# Mutational analysis of a minibinder against a DUF4102 domain-containing protein

The target was a DUF4102 domain-containing protein from Gammaproteobacteria.

Target sequence: MPLTDTAVRQAKPEDKGYSLSDSAGLSLFVATNGTKAWHFRFKWQEQQPRISLGIYPDISLKDARTRRNQARTITFPDASDPVAEQVQLWD

Starting minibinder sequence: QNLSSAEASLADLVRSIVLSIAAVAEGDGEPDVARRLREAADADRYDEARELILRYVRDNPNSPRLRRVVRRMYRRIGRFARAQ

A model of the two together, with the target as the first chain:
């Protein structure tokens, strides 16, 4: 399920860092010290790199989703996209 | 936005790449595609920019300039992610 502002605000630190998934590669990482960092994961050359999109609350859920959409512009193709097969052939 | 290097921030990297693809479209004789990409980048409409790029790449399998800029895009994204 996608995140809500309430879920983001109310997430509590735990004994180990953990992530809450939103959608389309966006997640909130909650560190043991309570820092809440936005991460975006995408597929790239058989790896899954991670980009940091900023720290909550300086970067809101809405802002994080905007930055996720920015990153998605240039991290295509995904597996379902015909561009993925075409770019493979260009290799 | 007050950064001096386009590669220093995600927004600057994305804008730079979208504008590079727009320039390729202009050179390929697709000025409407180029215009729409520039407008989408200027208006921060990245979902629209993404759809335009995907369609343009799919419809132009034989553009050597488009191939080059897309391959460069992958390298730049990888470097940006590793610098995080």
């Amino acid at each position: 399920m996608p995140l809500t502002d309430t879920a983001v605000r109310q997430a509590k630190p735990e004994d180990k860092g953990y992530s809450l998934s939103d959608s389309a590669g966006l997640s909130l990482f909650v560190a043991t010290n309570g820092t809440k960092a936005w991460h975006f994961r995408f597929k790239w050359q058989e790896q899954q790199p991670r980009i940091s999109l900023g720290i909550y609350p300086d970067i809101s859920l809405k802002d994080a989703r905007t930055r996720r959409n920015q990153a998605r512009t240039i991290t295509f193709p995904d597996a379902s996209d015909p561009v993925a097969e075409q770019v493979q052939l260009w290799d | 936005q007050n950064l001096s290097s386009a590669e220093a921030s995600l927004a600057d990297l994305v804008r730079s790449i979208v504008l590079s693809i727009a320039a390729v479209a202009e050179g390929d004789g697709e000025p409407d595609v180029a215009r729409r990409l520039r407008e989408a980048a200027d208006a921060d409409r990245y979902d629209e920019a993404r759809e335009l790029i995907l369609r343009y790449v799919r419809d132009n399998p034989n553009s050597p300039r488009l191939r080059r800029v897309v391959r460069r895009m992958y390298r730049r994204i990888g470097r940006f992610a590793r610098a995080q």

All structures and outcomes described here are computational predictions, and none was checked by experiment.

## 1. V14→T and Y46→F

Binder V14 lay against target Q70, T73 and I74, while binder Y46 touched Q70 and hydrogen-bonded through its backbone to T73. With V14→T and Y46→F, the candidate ranked worse than the starting design, which remained the parent sequence. No reliable binding pose emerged, leaving the cause unclear.

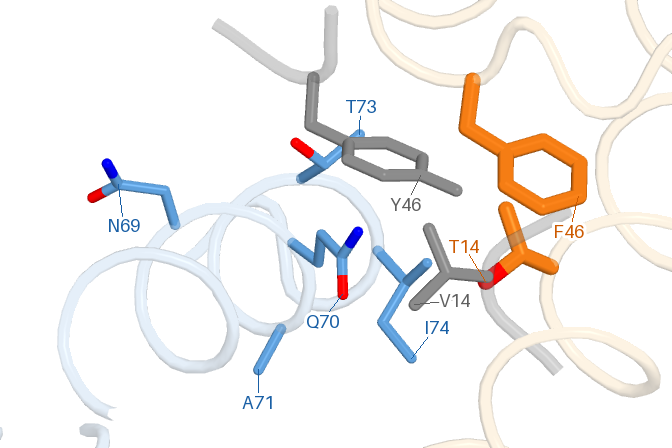
V14→T and Y46→F near target Q70, T73 and I74, with old side chains gray, new ones orange and target residues blue. Here and below, any dashes link polar atoms that lie close in one sampled model; the discussion ignores those that don't recur across predictions.

## 2. R50→M, R58→L, G78→A and Q84→R

Binder R50 formed a salt bridge with target D78 and hydrogen-bonded to the target R72 backbone, as binder Q84 did to that of target S52. Binder R58 and G78 only grazed the target. Predicted affinity decreased sharply, and the complex could not be modelled with confidence. Methionine cannot form a salt bridge, which may have contributed.

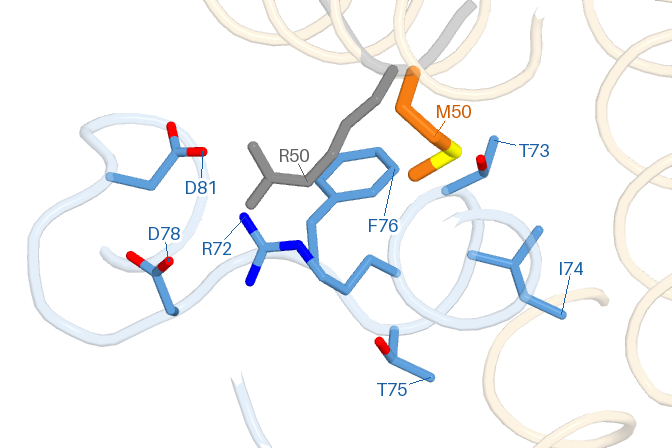
R50→M near target R72, T73 and D78, with the candidate superimposed on the parent's pose.

## 3. V14→I and I77→T

Binder V14 and I77 both rested on target I74, and I77 also reached target F42. The candidate ranked far worse, and its placement was uncertain. A polar threonine may have suited these hydrophobic neighbours poorly, although the added bulk at position 14 could also have mattered.

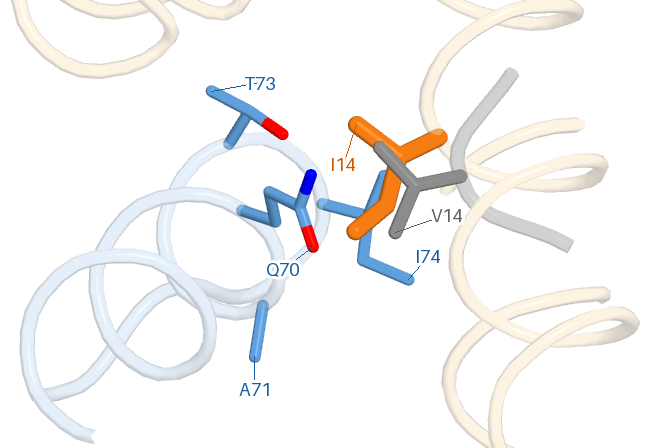
V14→I beside target Q70, T73 and I74.

## 4. I53→S and Y74→I

Binder I53 contacted target F76. Binder Y74 lay against target W44 and V87 and hydrogen-bonded to the F76 backbone. Replacing both decreased predicted affinity. No dependable pose was obtained, but the smaller side chains plausibly covered less of this aromatic surface.

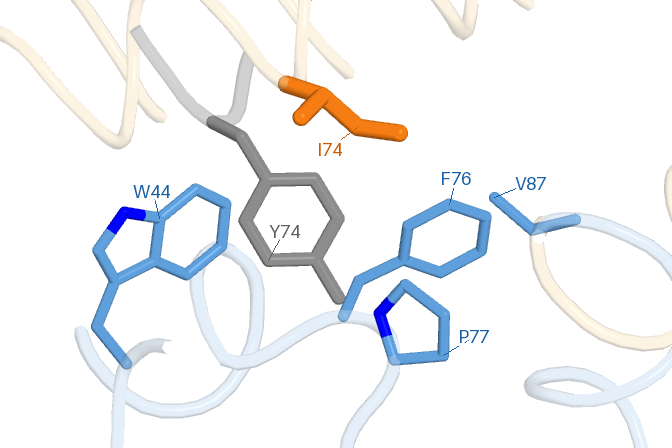
Y74→I among target W44, F76 and V87.

## 5. R58→S and R67→L

Binder R58 brushed target V83 and Q86, and binder R67 rested on target W90. This candidate ranked worse and had no well-defined pose. Arginine can stack favorably on tryptophan, so that pairing may have been missed, but neither mutation was tested alone.

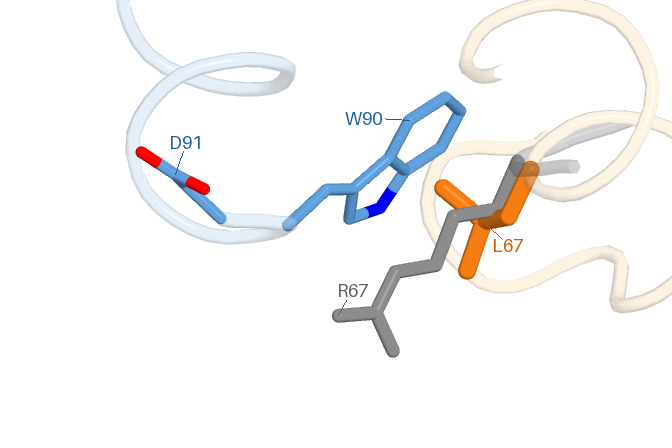
R67→L near target W90 and D91, with the candidate overlaid on the parent's pose.

## 6. A41→L and G78→M

Binder A41, in helix 2, made no consistent target contact, and G78, in helix 4, scarcely reached target W44. Predicted affinity increased greatly, and the candidate became the parent sequence.

Binder M78 packed against target W44 and P49, while binder L41 stayed off the interface. Elsewhere, binder Y46, V70 and Q84 gained packing with target N69, V87 and S52, respectively. Methionine probably filled hydrophobic space that glycine had left empty, and it also favors a helix more strongly. An effect of L41 on the binder's fold could not be excluded.

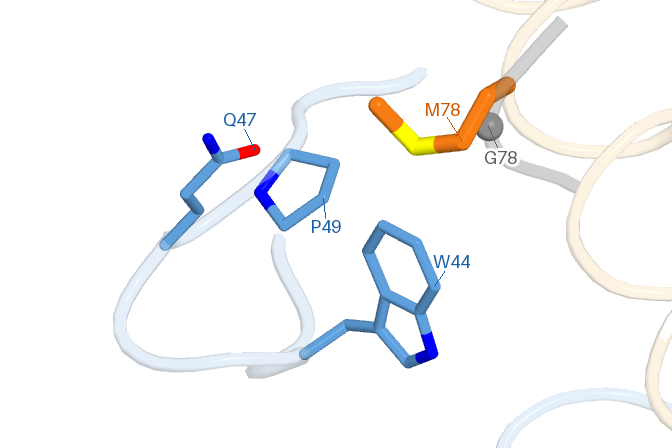
G78→M beside target W44, Q47 and P49.

## 7. L10→Y and I17→T

In binder helix 1, L10 touched target R67 and A71, and I17 touched target I74. The pair of mutations ranked worse than the parent sequence. Binder Y10 reached target I51 and hydrogen-bonded to the A71 backbone but no longer met R67. Binder T17 still touched I74, whereas binder L13 lost it. Weaker hydrophobic cover of I74 may have outweighed the new bond.

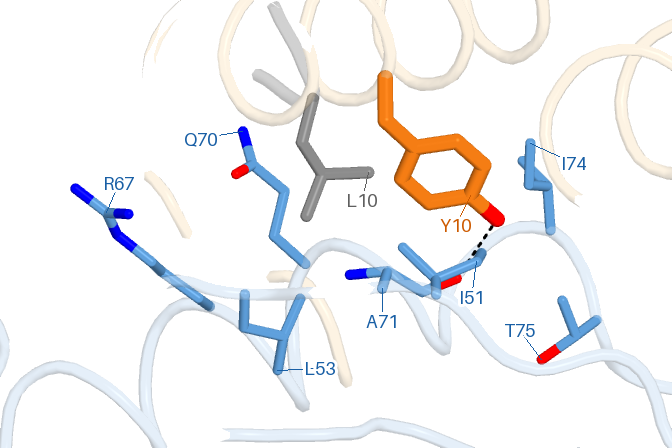
L10→Y near target I51, R67 and A71.

## 8. V14→T, A43→G, Y74→M and A81→I

Binder V14 contacted target Q70, T73 and I74, and binder Y74 contacted target W44, F76 and V87. Binder A81 only skimmed target R50 and I51, and binder A43 lay outside the interface. The candidate ranked better, and all four mutations entered the parent sequence.

Binder I81 packed against target F42, R50 and I51, and binder T14 added a hydrogen bond to the target Q70 backbone. Binder M74 retained only W44. Binder M78 gained F42, while binder I77 lost F42 and F80 lost I51. Better filling around F42 was a plausible benefit, though no single mutation could be credited. V14→T had also appeared in the lower-ranked candidate 1, showing how a combined result can hide an individual effect.

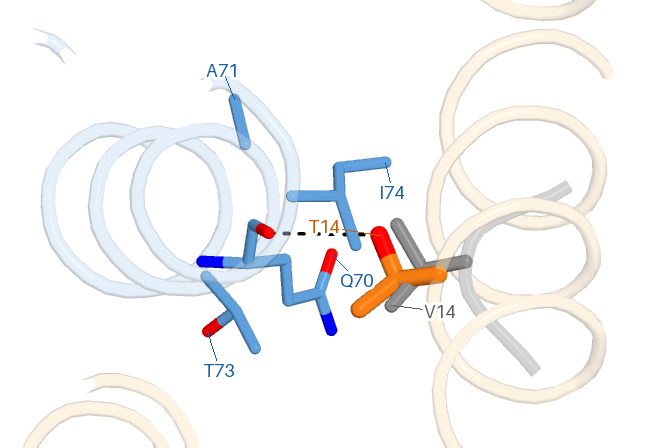
V14→T beside target Q70, T73 and I74.

## 9. R58→I and R67→V

Binder R58 lay against target V83, and binder R67 against target W90. A large decrease in predicted affinity followed their replacement. Both contacts persisted and binder I58 added target P82, but binder I77 lost target T75 and binder M78 lost target F42. Exchanging two charged, helix-favoring residues for β-branched ones may have unsettled the helices.

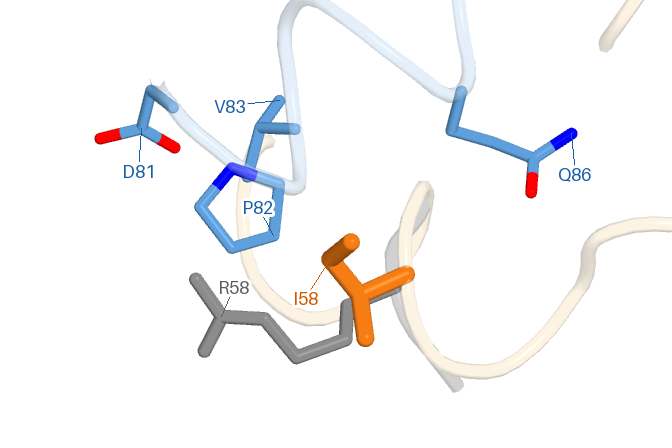
R58→I near target P82, V83 and Q86.

## 10. A6→F, E7→L, Y46→F and R71→A

Binder E7 formed a salt bridge with target R67, which binder A6 grazed. Binder Y46 hydrogen-bonded to target Q70, and binder R71 to the target W90 backbone. The candidate ranked far worse. Binder F6 and L7 found packing on target S52 and L53, respectively, but the salt bridge and those hydrogen bonds disappeared. The added hydrophobic contact apparently did not make up for the lost polar interactions.

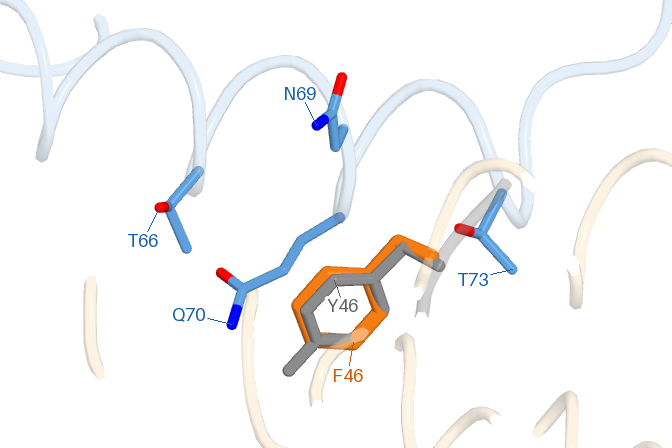
Y46→F beside target N69, Q70 and T73.

## 11. R50→M and I53→P

Binder R50 touched target T73 and the like-charged R72, and binder I53 touched target F76. Predicted affinity decreased steeply, and no trustworthy pose was found. Proline probably disrupted helix 3, obscuring any benefit from removing the charge repulsion.

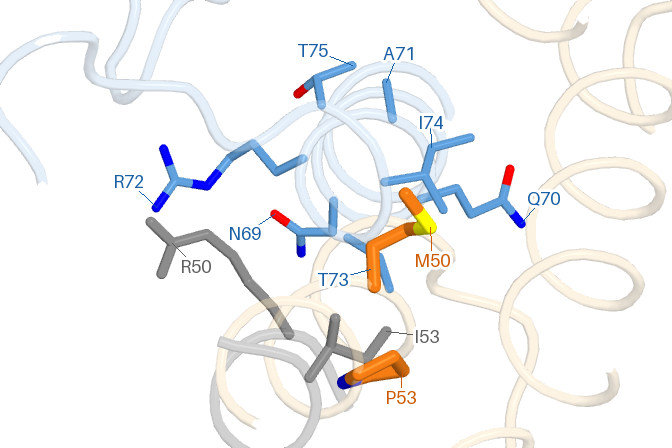
R50→M and I53→P near target R72 and T73, with the candidate placed on the parent's pose.

## 12. I77→F and I81→A

Binder I77 sat against target I74 and T75, and binder I81 against target F42, R50 and I51. The result ranked far worse than the parent sequence. Binder F77 extended to F42 and I51, but A81 kept only a glancing contact with I51. Extra bulk one turn away seemed a poor substitute for isoleucine at position 81.

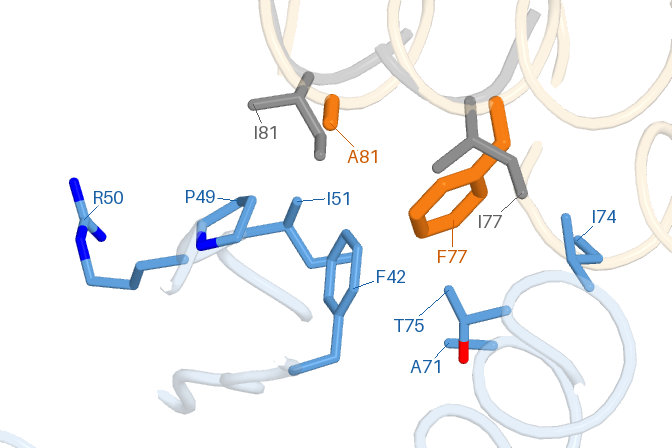
I77→F and I81→A among target F42, I51, I74 and T75.

## 13. R67→F and I81→M

Binder R67 contacted target W90, while binder I81 covered target F42, R50 and I51. These mutations greatly decreased predicted affinity. Binder F67 kept W90, and M81 traded target R50 for P49. Binder M78 lost F42, and binder Q84 lost its hydrogen bond to target S52. The longer methionine may have disturbed its neighbours, although the lost arginine could also have contributed.

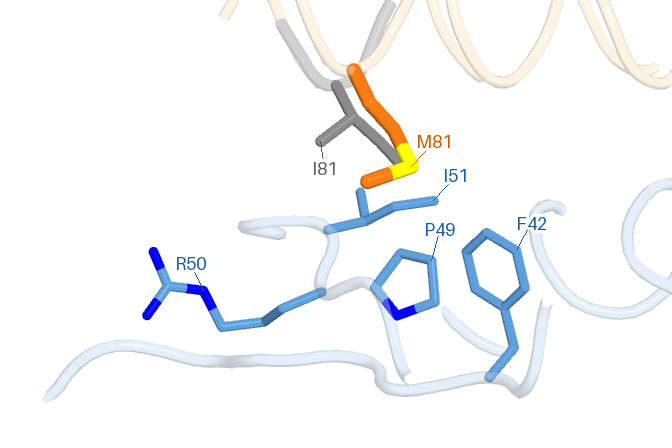
I81→M beside target F42, P49, R50 and I51.

## 14. M74→A and I77→V

Binder M74 touched target W44, and binder I77 touched target I74 and T75. With both shortened, the candidate ranked worse. Both new residues contacted W44, but binder R58, M73 and M78 lost target V83, I74 and F42, respectively. The binder may have shifted to fill the vacated space, loosening contacts elsewhere.

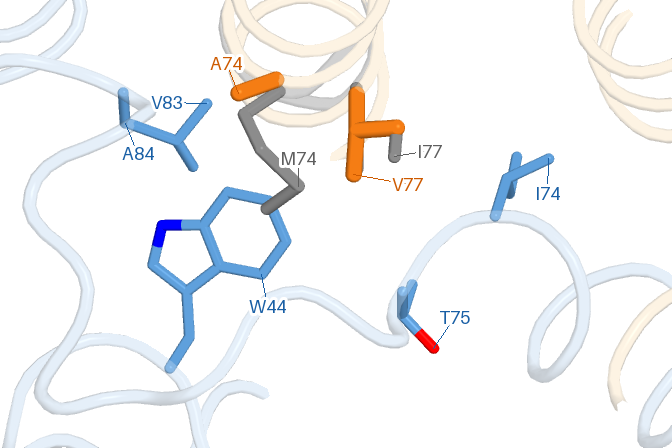
M74→A and I77→V near target W44, I74 and T75, with the parent binder superimposed on the new pose.

## 15. A11→Q and L54→W

Binder A11 lightly touched target Q70, and binder L54 packed against target F76 and V83. Predicted affinity decreased. Binder Q11 remained peripheral, while W54 left F76, reached target P77 and V87, and hydrogen-bonded to the target T75 backbone. Binder V70 lost V87 and M73 lost F76, suggesting that the large ring gained its contacts at the expense of existing ones.

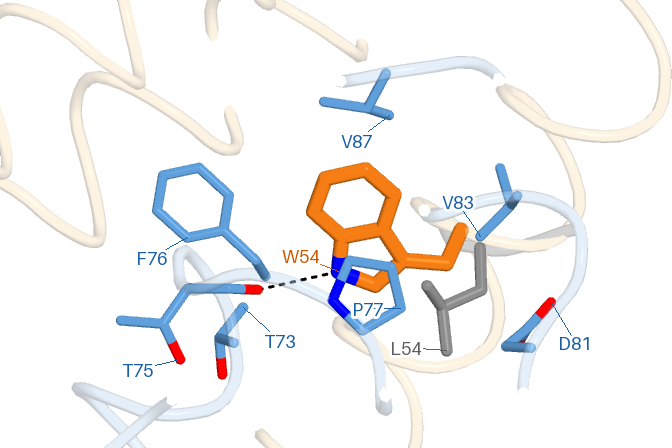
L54→W among target T75, F76, P77, V83 and V87.

## 16. A49→L and L54→R

In binder helix 3, A49 hardly reached target T73, and L54 contacted target F76 and V83. This candidate ranked better and replaced the parent sequence.

Binder L49 packed against T73, and R54 kept V83 while forming a salt bridge with target D81. Binder T14 lost its hydrogen bond to target Q70. Arginine probably suited this site because its aliphatic stem could lie on valine while its charged tip met aspartate, a pairing unavailable to leucine or tryptophan. Its contribution was not separated from that of L49.

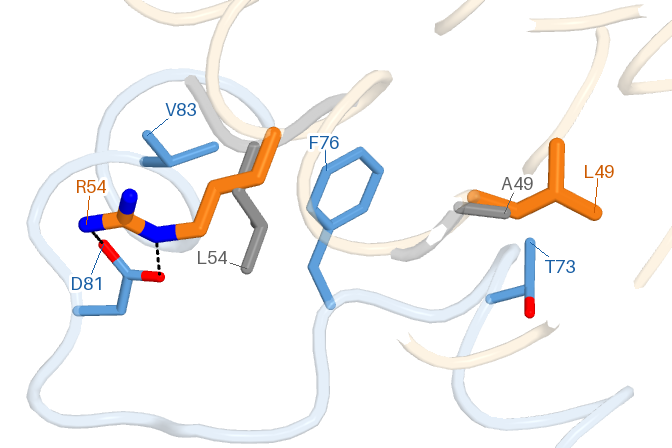
A49→L and L54→R beside target T73, D81 and V83.

## 17. S20→A, G43→A, M74→E and I77→F

Binder S20 and G43 had no persistent target contacts. Binder M74 touched target W44, and binder I77 touched target I74 and T75. There was a large decrease in predicted affinity. Binder E74 only grazed W44, and although F77 added target F42, binder R71 lost its hydrogen bond to target W90. A carboxylate was probably unfavorable on this hydrophobic surface, and phenylalanine may have been too bulky.

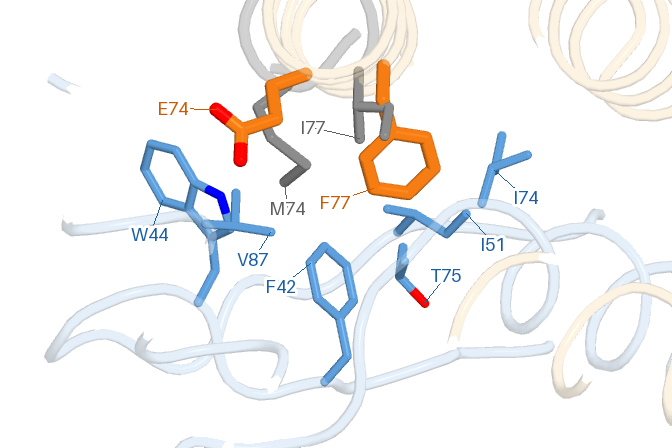
M74→E and I77→F near target F42, W44, I74 and V87.

## 18. R72→E and I77→V

Binder R72 made no lasting target contact, while binder I77 met target I74 and T75. The ranking was essentially unchanged, and the parent sequence was retained. Binder E72 stayed off the interface, and V77 kept I74 but lost T75. Unless the mutations offset each other, valine was tolerated here, which would point toward M74→A as the liability in candidate 14.

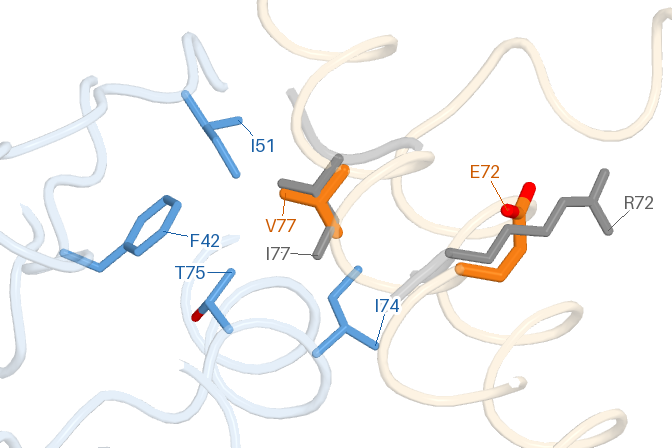
R72→E and I77→V, shown with target F42, I51, I74 and T75.

## 19. L13→I and R67→Q

Binder L13 rested on target I74, and binder R67 on target W90. The candidate ranked worse. Both contacts survived, and binder M78 lost target F42 while other contacts formed, so the interface offered no clear explanation.

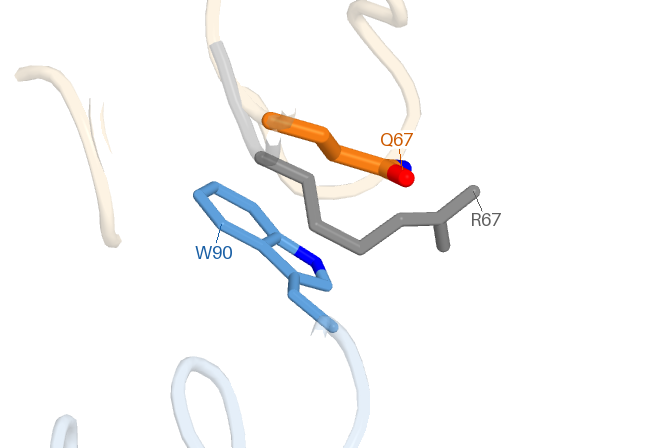
R67→Q beside target W90.

## Final design and target preferences

Candidate 16 was the best overall and ranked far better than the starting design. It carried V14→T, A41→L, A43→G, A49→L, L54→R, Y74→M, G78→M and A81→I, and its interface was predicted with confidence.

Final sequence: QNLSSAEASLADLTRSIVLSIAAVAEGDGEPDVARRLREALDGDRYDELRELIRRYVRDNPNSPRLRRVVRRMMRRIMRFIRAQ

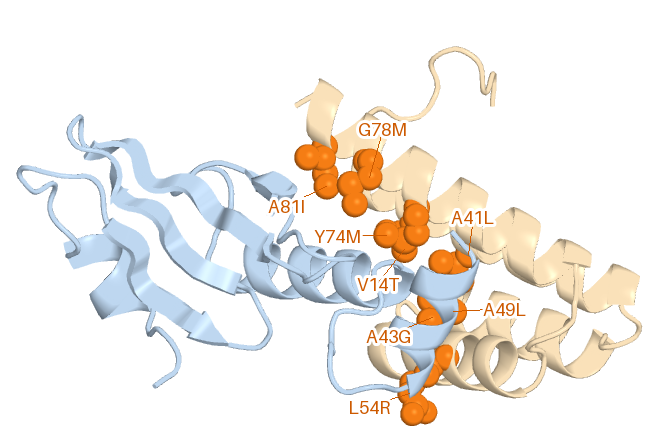
The final complex, with the target pale blue, the binder pale orange and side chains that differ from the start as orange spheres.

The predictions favored well-fitted aliphatic side chains along binder helix 4: methionines at 74 and 78 against target W44, isoleucine at 81 against target F42 and I51, and isoleucine or valine at 77 against target I74. Binder L13, I17, I53 and M73 completed the hydrophobic cover of target I74 and F76, and binder T14 and L49 met target T73. Binder V57, L66 and V70 gathered around target W90.

Around this core, the predictions favored residues that combined packing with polar groups: binder Y46 at target Q70, R54 at target D81, R67 and R71 at target W90, and Q84 at target S52. Every candidate that replaced binder R50, R58 or R67 ranked worse.

The predictions disfavored swapping those arginines for hydrophobic residues, as well as proline or serine at binder position 53, tryptophan at 54, alanine or glutamate at 74, phenylalanine or threonine at 77, and alanine or methionine at 81. Because every candidate combined mutations, each of these preferences remained an inference.